# Tuning a minibinder against a bacterial monooxygenase

The target is an antibiotic biosynthesis monooxygenase from unclassified Betaproteobacteria. The site considered here spans helices, a loop and a strand, and mixes nonpolar with charged side chains.

Target sequence: MILEVAILHIKPEEMSRFEAAFPKAEAIVSSIPGYISHELQRCIETKGRYHFLIRWESVEAHMVNFRQSPKLQDFRALVGPFFAQPPVAEHFERVTASHI

The binder is a helical miniprotein of 79 residues.

Starting sequence: SEELEALEKELLKLQIELEELEQDIRYQERKLSEARAAGASEEKIREIEDKIAQLKREAGSVRAMIREYERLVEEAKKQ

The two are predicted to dock like this:
């Protein structure tokens, strides 16, 4: 299991429309083999900055199953118009964790 | 203007494509490093190298298009 952290830069005037459109984009990502869960976080300090956190079974679930599928274009069509800059994404492994 | 906005939208789409290609290249370069460390066959290594070369050629084409659109955006701003 790995965490993808995608940093999104949304035009500030489009934030409400982006958030309203995001549920359809979520449905696309959640349909991908190897998807586990996700979370969209809005930055408190910087308007228009979001983290889209996605837990995948493997890096390949993201980089092959999603990114090499036609669903990538469907996702981009839904949220791409709201971007101010290209998203940047990286993959992370858990080192430590604490839960309730 | 409508012309400038259309050019800027296309430029952003190309920049997103480039970032996606660069992410794909980084993924393949990691796979290459892992394959070499695991002692994979020369044929397997070559397959990954060929894929990286293909992706780099595609990225080069997208970069060329970005440079052209950056020029067009600059010209449109002068008007």
């Amino acid at each position: 299991m790995i965490l993808e952290v995608a940093i999104l830069h949304i035009k500030p005037e489009e934030m409400s429309r982006f958030e309203a459109a995001f549920p359809k984009a979520e449905a696309i990502v959640s349909s991908i083999p190897g998807y586990i869960s996700h979370e969209l976080q809005r930055c408190i300090e910087t308007k228009g900055r979001y983290h889209f956190l996605i837990r995948w079974e493997s890096v390949e679930a993201h980089m092959v199953n999603f990114r090499q599928s036609p669903k990538l274009q469907d996702f981009r069509a839904l949220v791409g118009p709201f971007f101010a800059q290209p998203p940047v994404a990286e993959h992370f492994e858990r080192v430590t964790a604490s839960h309730i | 203007s409508e012309e400038l906005e259309a050019l800027e939208k296309e430029l952003l789409k190309l920049q997103i494509e480039l970032e996606e290609l660069e992410q794909d290249i980084r993924y393949q370069e990691r796979k290459l490093s892992e394959a070499r460390a695991a002692g994979a066959s020369e044929e397997k290594i070559r397959e990954i190298e060929d894929k990286i070369a293909q992706l780099k050629r595609e990225a080069g084409s997208v970069r060329a298009m970005i440079r052209e659109y950056e020029r067009l955006v600059e010209e449109a701003k002068k008007q």

Each round makes one or two substitutions in the parent, meaning the best design so far, and is judged against it. All structures and effects described here are computational predictions about the interface, not measurements.

## Round 1: Position 19

Changing binder glutamate 19 to valine has a neutral predicted effect, so the starting design remains the parent. Glu19 only grazes target Pro86, Pro87 and Val88, while valine rests against Pro86. The negative charge appears dispensable here.

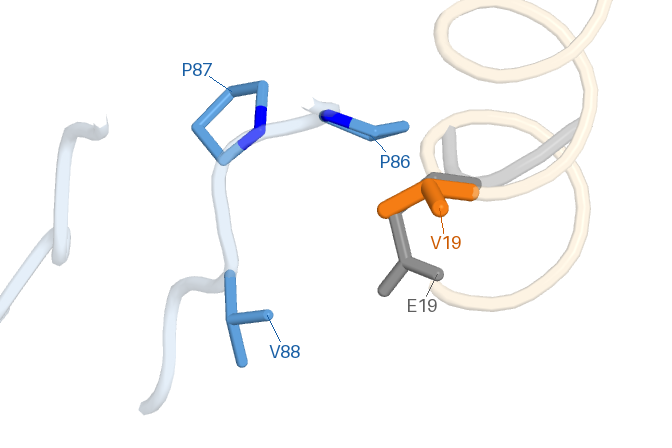
Glutamate 19 to valine, with the old side chain in gray, the new one in orange, and target Pro86, Pro87 and Val88 in blue. Here and below, any dashes link polar atoms that lie close in one sampled model; the text counts only contacts that most of the models share.

## Round 2: Positions 15 and 27

Glutamine 15 to arginine and tyrosine 27 to arginine together have a strongly negative predicted effect, and neither is kept. In the parent, Gln15 brushes target Pro86, while Tyr27 lies against target Val59, Glu60 and Met63 and hydrogen-bonds to Glu60. The variant cannot be placed reliably on the target. Losing the aromatic ring is a plausible cause, but the substitutions are not tested separately.

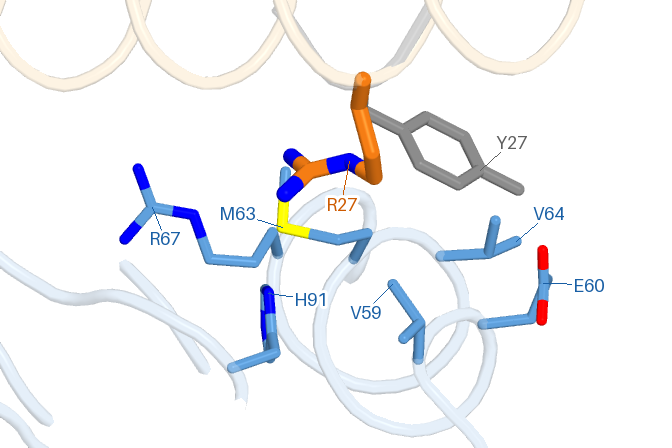
Tyrosine 27 to arginine, overlaid on the parent's pose near target Val59, Glu60 and Met63.

## Round 3: Position 16

For isoleucine 16 to tryptophan, the predicted effect is positive, and the variant becomes the parent. Isoleucine reaches only target Pro86, whereas tryptophan also meets Arg76, Gly80, Phe83 and Pro87. Binder Gln15 now settles against Pro86 too. The broad indole ring probably suits this spot because it bridges the target's helix and loop, offering a flat face to proline and phenylalanine rings.

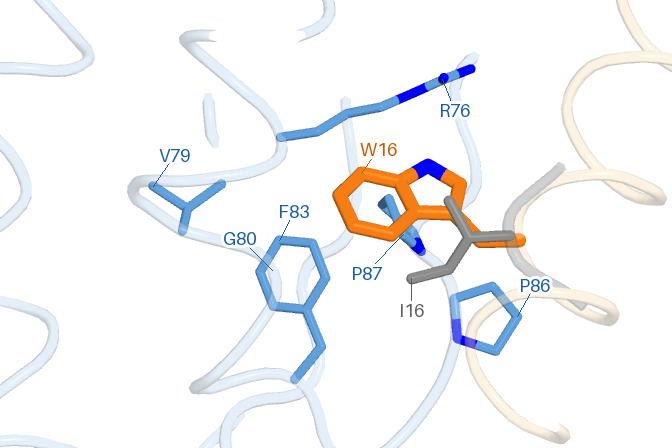
Isoleucine 16 to tryptophan among target Arg76, Gly80, Phe83, Pro86 and Pro87.

## Round 4: Position 19

Shortening glutamate 19 to aspartate gives a negative predicted effect, so glutamate stays. In this parent Glu19 leans on target Pro86, but aspartate only skims Pro86 and Pro87. Binder Leu12 also trades target Pro86 for Ala84. Since valine is tolerated in round 1, the problem may be a short, charged side chain with little hydrocarbon to offer the prolines.

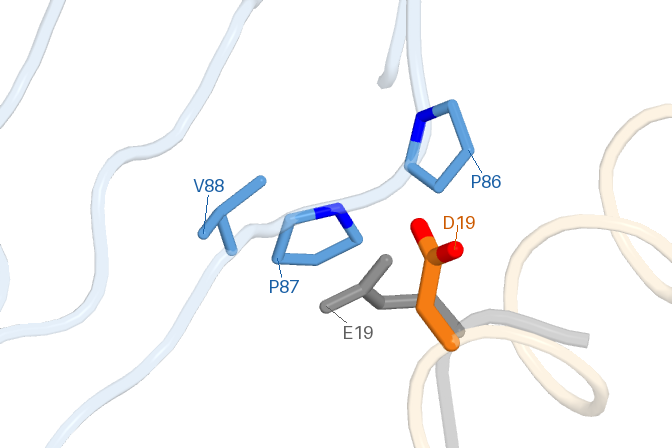
Glutamate 19 to aspartate beside target Pro86, Pro87 and Val88.

## Round 5: Positions 20 and 23

This round pairs glutamate 20 to aspartate with glutamine 23 to asparagine. The predicted effect is strongly negative, and the parent stands. Glu20 rests on target Arg67 and forms a salt bridge with Arg76; aspartate forms salt bridges with both. Gln23 contacts target Met63 and hydrogen-bonds to Arg67 and the Ala89 backbone, while asparagine merely sits against Arg67. Binder Leu12 and Trp16 lose some packing too. Preserving the chemical groups seems insufficient when their reach shrinks.

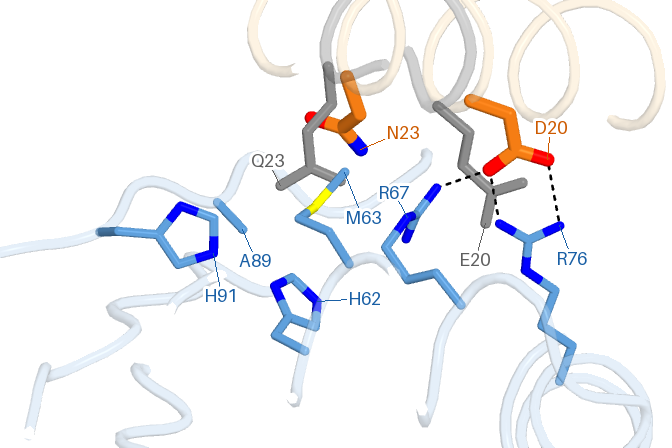
Glutamate 20 to aspartate and glutamine 23 to asparagine, with target Met63, Arg67, Arg76 and Ala89.

## Round 6: Positions 23 and 31

Glutamine 23 to tryptophan, made with lysine 31 to glutamate, produces a large negative predicted effect and is discarded. Tryptophan covers target His62, Met63 and Ala89 but lacks glutamine's hydrogen bonds, and binder Trp16 loses target Pro86. Lys31's salt bridge to target Glu60 gives way to two neighbouring negative charges. Either substitution could be responsible.

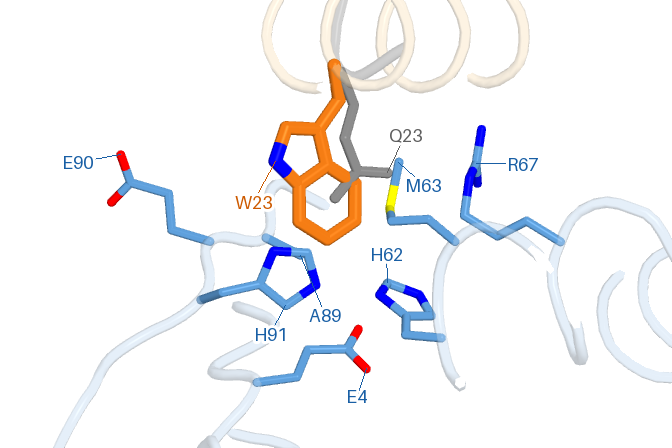
Glutamine 23 to tryptophan near target His62, Met63, Arg67 and Ala89.

## Round 7: Positions 16 and 67

With tryptophan 16 to valine and the binder's own arginine 67 to glutamate, the predicted effect is negative, leaving the parent unchanged. Of the target residues that tryptophan covers, valine retains only Pro86, and binder Gln23 loses its hydrogen bond to target Arg67. Binder position 67, on the second helix, makes no lasting target contact in either form, so the smaller side chain at 16 is the likelier cause.

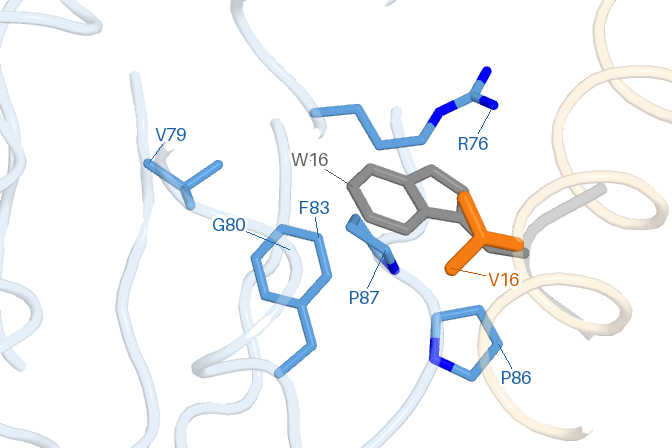
Tryptophan 16 to valine, with target Arg76, Gly80, Phe83 and Pro86.

## Round 8: Positions 12 and 26

Leucine 12 to alanine accompanies arginine 26 to tryptophan, and their strongly negative predicted effect rules the pair out. Leu12 nestles against target Phe83, Gln85 and Pro86, whereas alanine holds no stable contact. Arg26 hardly reaches target Ala89, and tryptophan finds Val59 and His91. That new packing may fail to make up for the gap left at the loop.

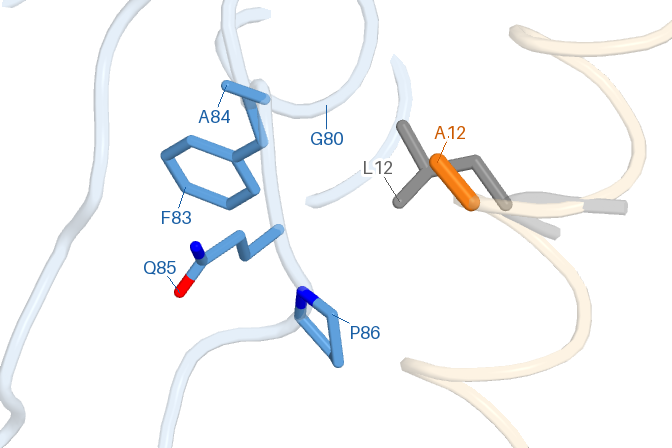
Leucine 12 to alanine beside target Phe83, Ala84, Gln85 and Pro86.

## Round 9: Positions 20 and 23

Next come glutamate 20 to arginine and glutamine 23 to serine. The predicted effect is sharply negative, and both are dropped. Arg20 loses the salt bridge and only brushes target Arg67 and Arg76, which probably repel it. Serine skims target Met63 and Arg67 without glutamine's hydrogen bonds. Target Arg67 also switches its salt bridge from binder Asp24 to Glu19, and packing thins at binder Leu12 and Trp16.

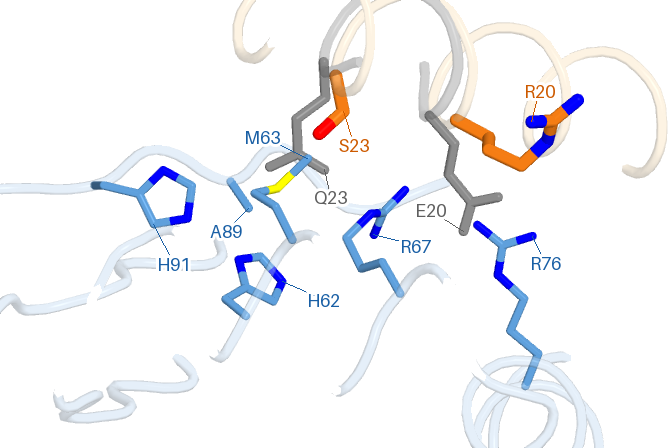
Glutamate 20 to arginine and glutamine 23 to serine, with target Met63, Arg67, Arg76 and Ala89.

## Round 10: Position 23

Changing glutamine 23 to methionine makes essentially no predicted difference, and the parent keeps glutamine. Methionine gives up the hydrogen bonds to target Arg67 and Ala89 but lies along Met63 and Arg67, while binder Leu12 picks up target Ala84. Packing by a flexible side chain of similar length can apparently stand in for those bonds.

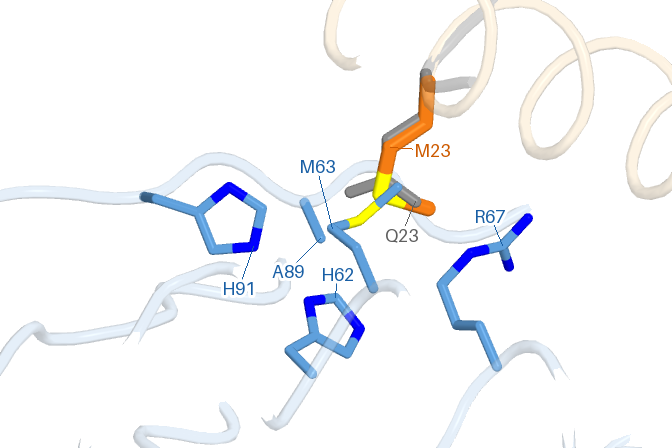
Glutamine 23 to methionine near target Met63, Arg67 and Ala89.

## Round 11: Positions 23 and 26

Combining glutamine 23 to tryptophan with arginine 26 to leucine has a strongly negative predicted effect, so neither carries forward. Tryptophan contacts only target Ala89, losing Met63 and the hydrogen bonds. Leu26 loses arginine's faint touch on Ala89. Together with round 6, this suggests that a rigid, bulky ring fits poorly at 23, though it is never tried alone.

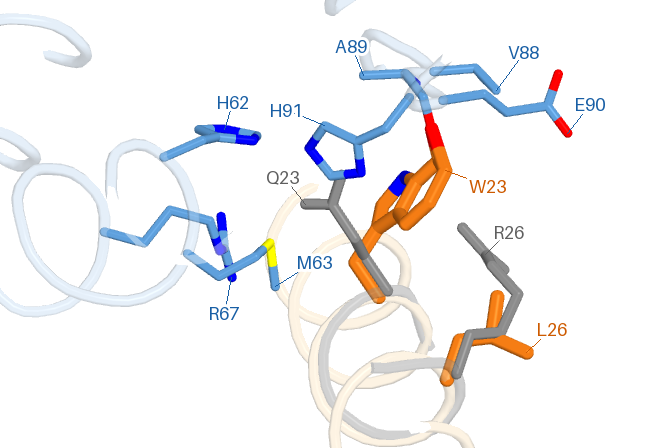
Glutamine 23 to tryptophan and arginine 26 to leucine, with target Met63, Arg67, Ala89 and His91.

## Round 12: Position 16

Tryptophan 16 to asparagine brings a large negative predicted effect, and tryptophan stays. Asparagine keeps target Pro86 but loses Arg76, Gly80, Phe83 and Pro87, and binder Leu12 exchanges target Phe83 for Ala84. This single substitution supports the idea that the position needs a broad, largely nonpolar surface, which a small amide cannot supply.

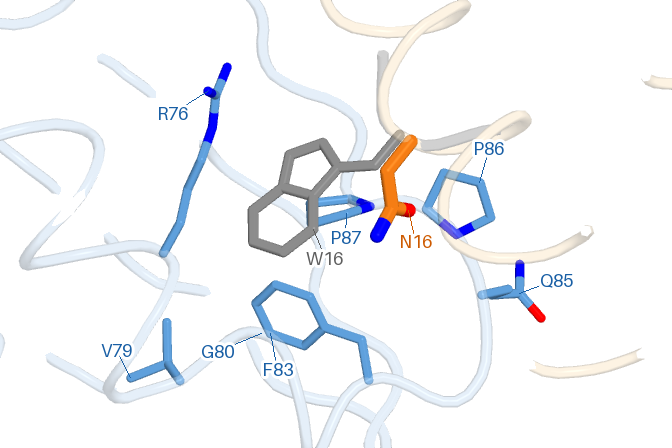
Tryptophan 16 to asparagine among target Arg76, Gly80, Phe83, Pro86 and Pro87.

## Round 13: Positions 12 and 20

Leucine 12 to valine and glutamate 20 to leucine together have a strongly positive predicted effect, and both enter the parent. Valine keeps target Phe83 and Gln85 and swaps Pro86 for Ala84. Leu20 gives up the salt bridge to target Arg76, instead lying against both Arg67 and Arg76, with its backbone hydrogen-bonded to Arg67. The backbone of binder Lys13 gains a hydrogen bond to target Arg76, and binder Trp16 reaches target Phe75.

Arginine has a hydrocarbon stem as well as a charged tip, which may explain why leucine fits here. The gain, however, belongs to the pair.

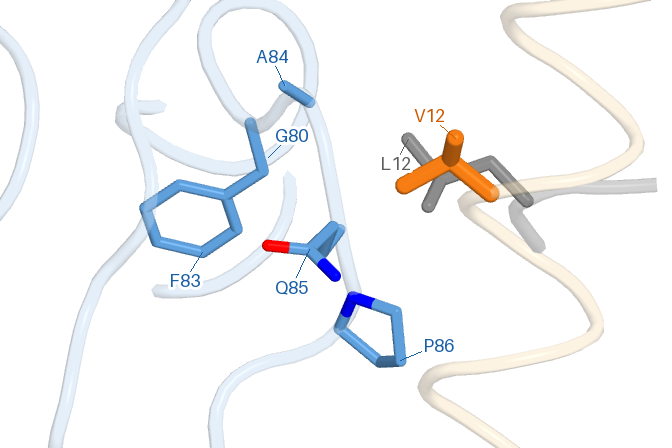
Leucine 12 to valine beside target Phe83, Ala84, Gln85 and Pro86.

## Round 14: Positions 20 and 27

For leucine 20 to tyrosine with tyrosine 27 to lysine, the predicted effect is strongly negative, and the parent is retained. Leu20 fits against the two target arginines and Tyr27 against target Val59, Glu60 and Met63, but the variant yields no trustworthy binding arrangement, so its contacts cannot explain the result. As in round 2, losing Tyr27 is a suspect, although crowding at 20 is also possible.

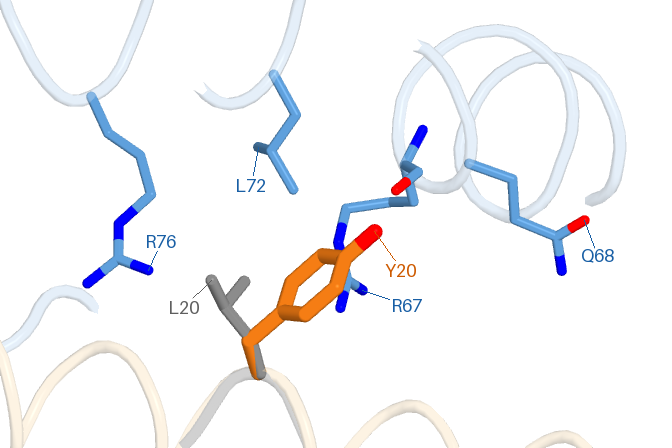
Leucine 20 to tyrosine, overlaid on the parent's pose near target Arg67, Gln68, Leu72 and Arg76.

## Round 15: Position 20

On its own, leucine 20 to threonine has a negative predicted effect and is not kept. Threonine preserves the contacts with target Arg67 but replaces packing against Arg76 with a hydrogen bond. The backbone of binder Lys13 loses its own bond to that arginine. Leucine's larger nonpolar surface seems to serve better than a hydroxyl.

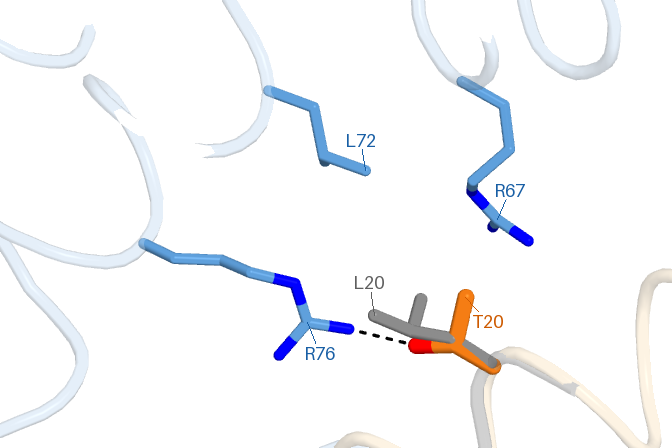
Leucine 20 to threonine, with target Arg67, Leu72 and Arg76.

## Round 16: Positions 12 and 24

Valine 12 to methionine is paired with aspartate 24 to glutamine. A strongly negative predicted effect leaves the parent in place. Methionine keeps target Phe83 and Gln85 but touches Pro86 instead of Ala84, as leucine does. Gln24 meets target Met63 and forfeits aspartate's salt bridge to target Arg67. The lost charge pair, the longer side chain at 12, or both may be to blame.

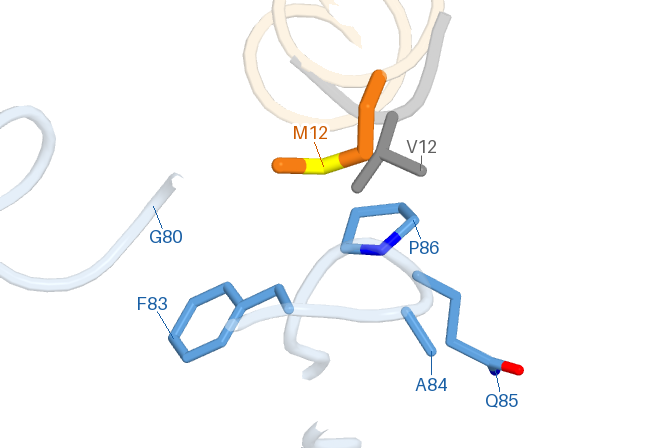
Valine 12 to methionine beside target Phe83, Ala84, Gln85 and Pro86.

## The resulting design

The best design is the one from round 13, carrying leucine 12 to valine, isoleucine 16 to tryptophan and glutamate 20 to leucine. Relative to the start, the predicted effect is strongly positive, and the interface is modelled with confidence.

Final sequence: SEELEALEKELVKLQWELELLEQDIRYQERKLSEARAAGASEEKIREIEDKIAQLKREAGSVRAMIREYERLVEEAKKQ

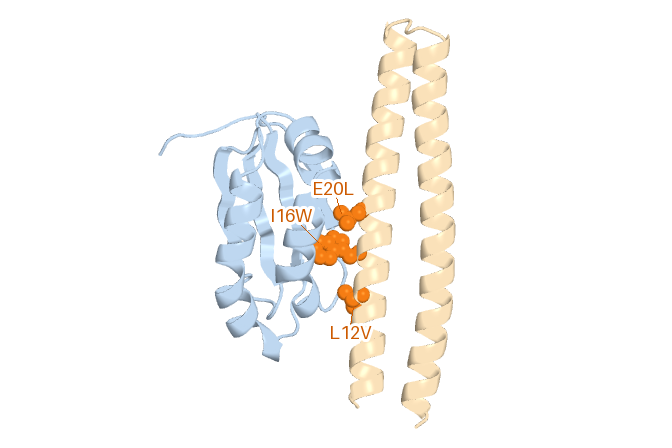
The final complex, with the target in pale blue, the binder in pale orange and the substituted side chains as orange spheres.

## What this target wants

The binder's first helix carries the interface. Most clearly, the predictions favor a large aromatic side chain at 16, spanning target Phe75, Arg76, Gly80, Phe83, Pro86 and Pro87. They also favor leucine at 20, against target Arg67 and Arg76, in combination with valine at 12 on the target's loop. Position 23 suits a long, flexible glutamine or methionine, and 19 accepts glutamate or valine.

On evidence from paired substitutions only, the predictions favor keeping binder Tyr27 against target Val59, Glu60 and Met63, binder Asp24 opposite target Arg67, and binder Lys31 opposite target Glu60.

They disfavor small side chains at 16, aspartate at 19 and threonine in place of leucine at 20. With less certainty, they argue against alanine or methionine at 12, arginine or tyrosine at 20, and either short or bulky side chains at 23.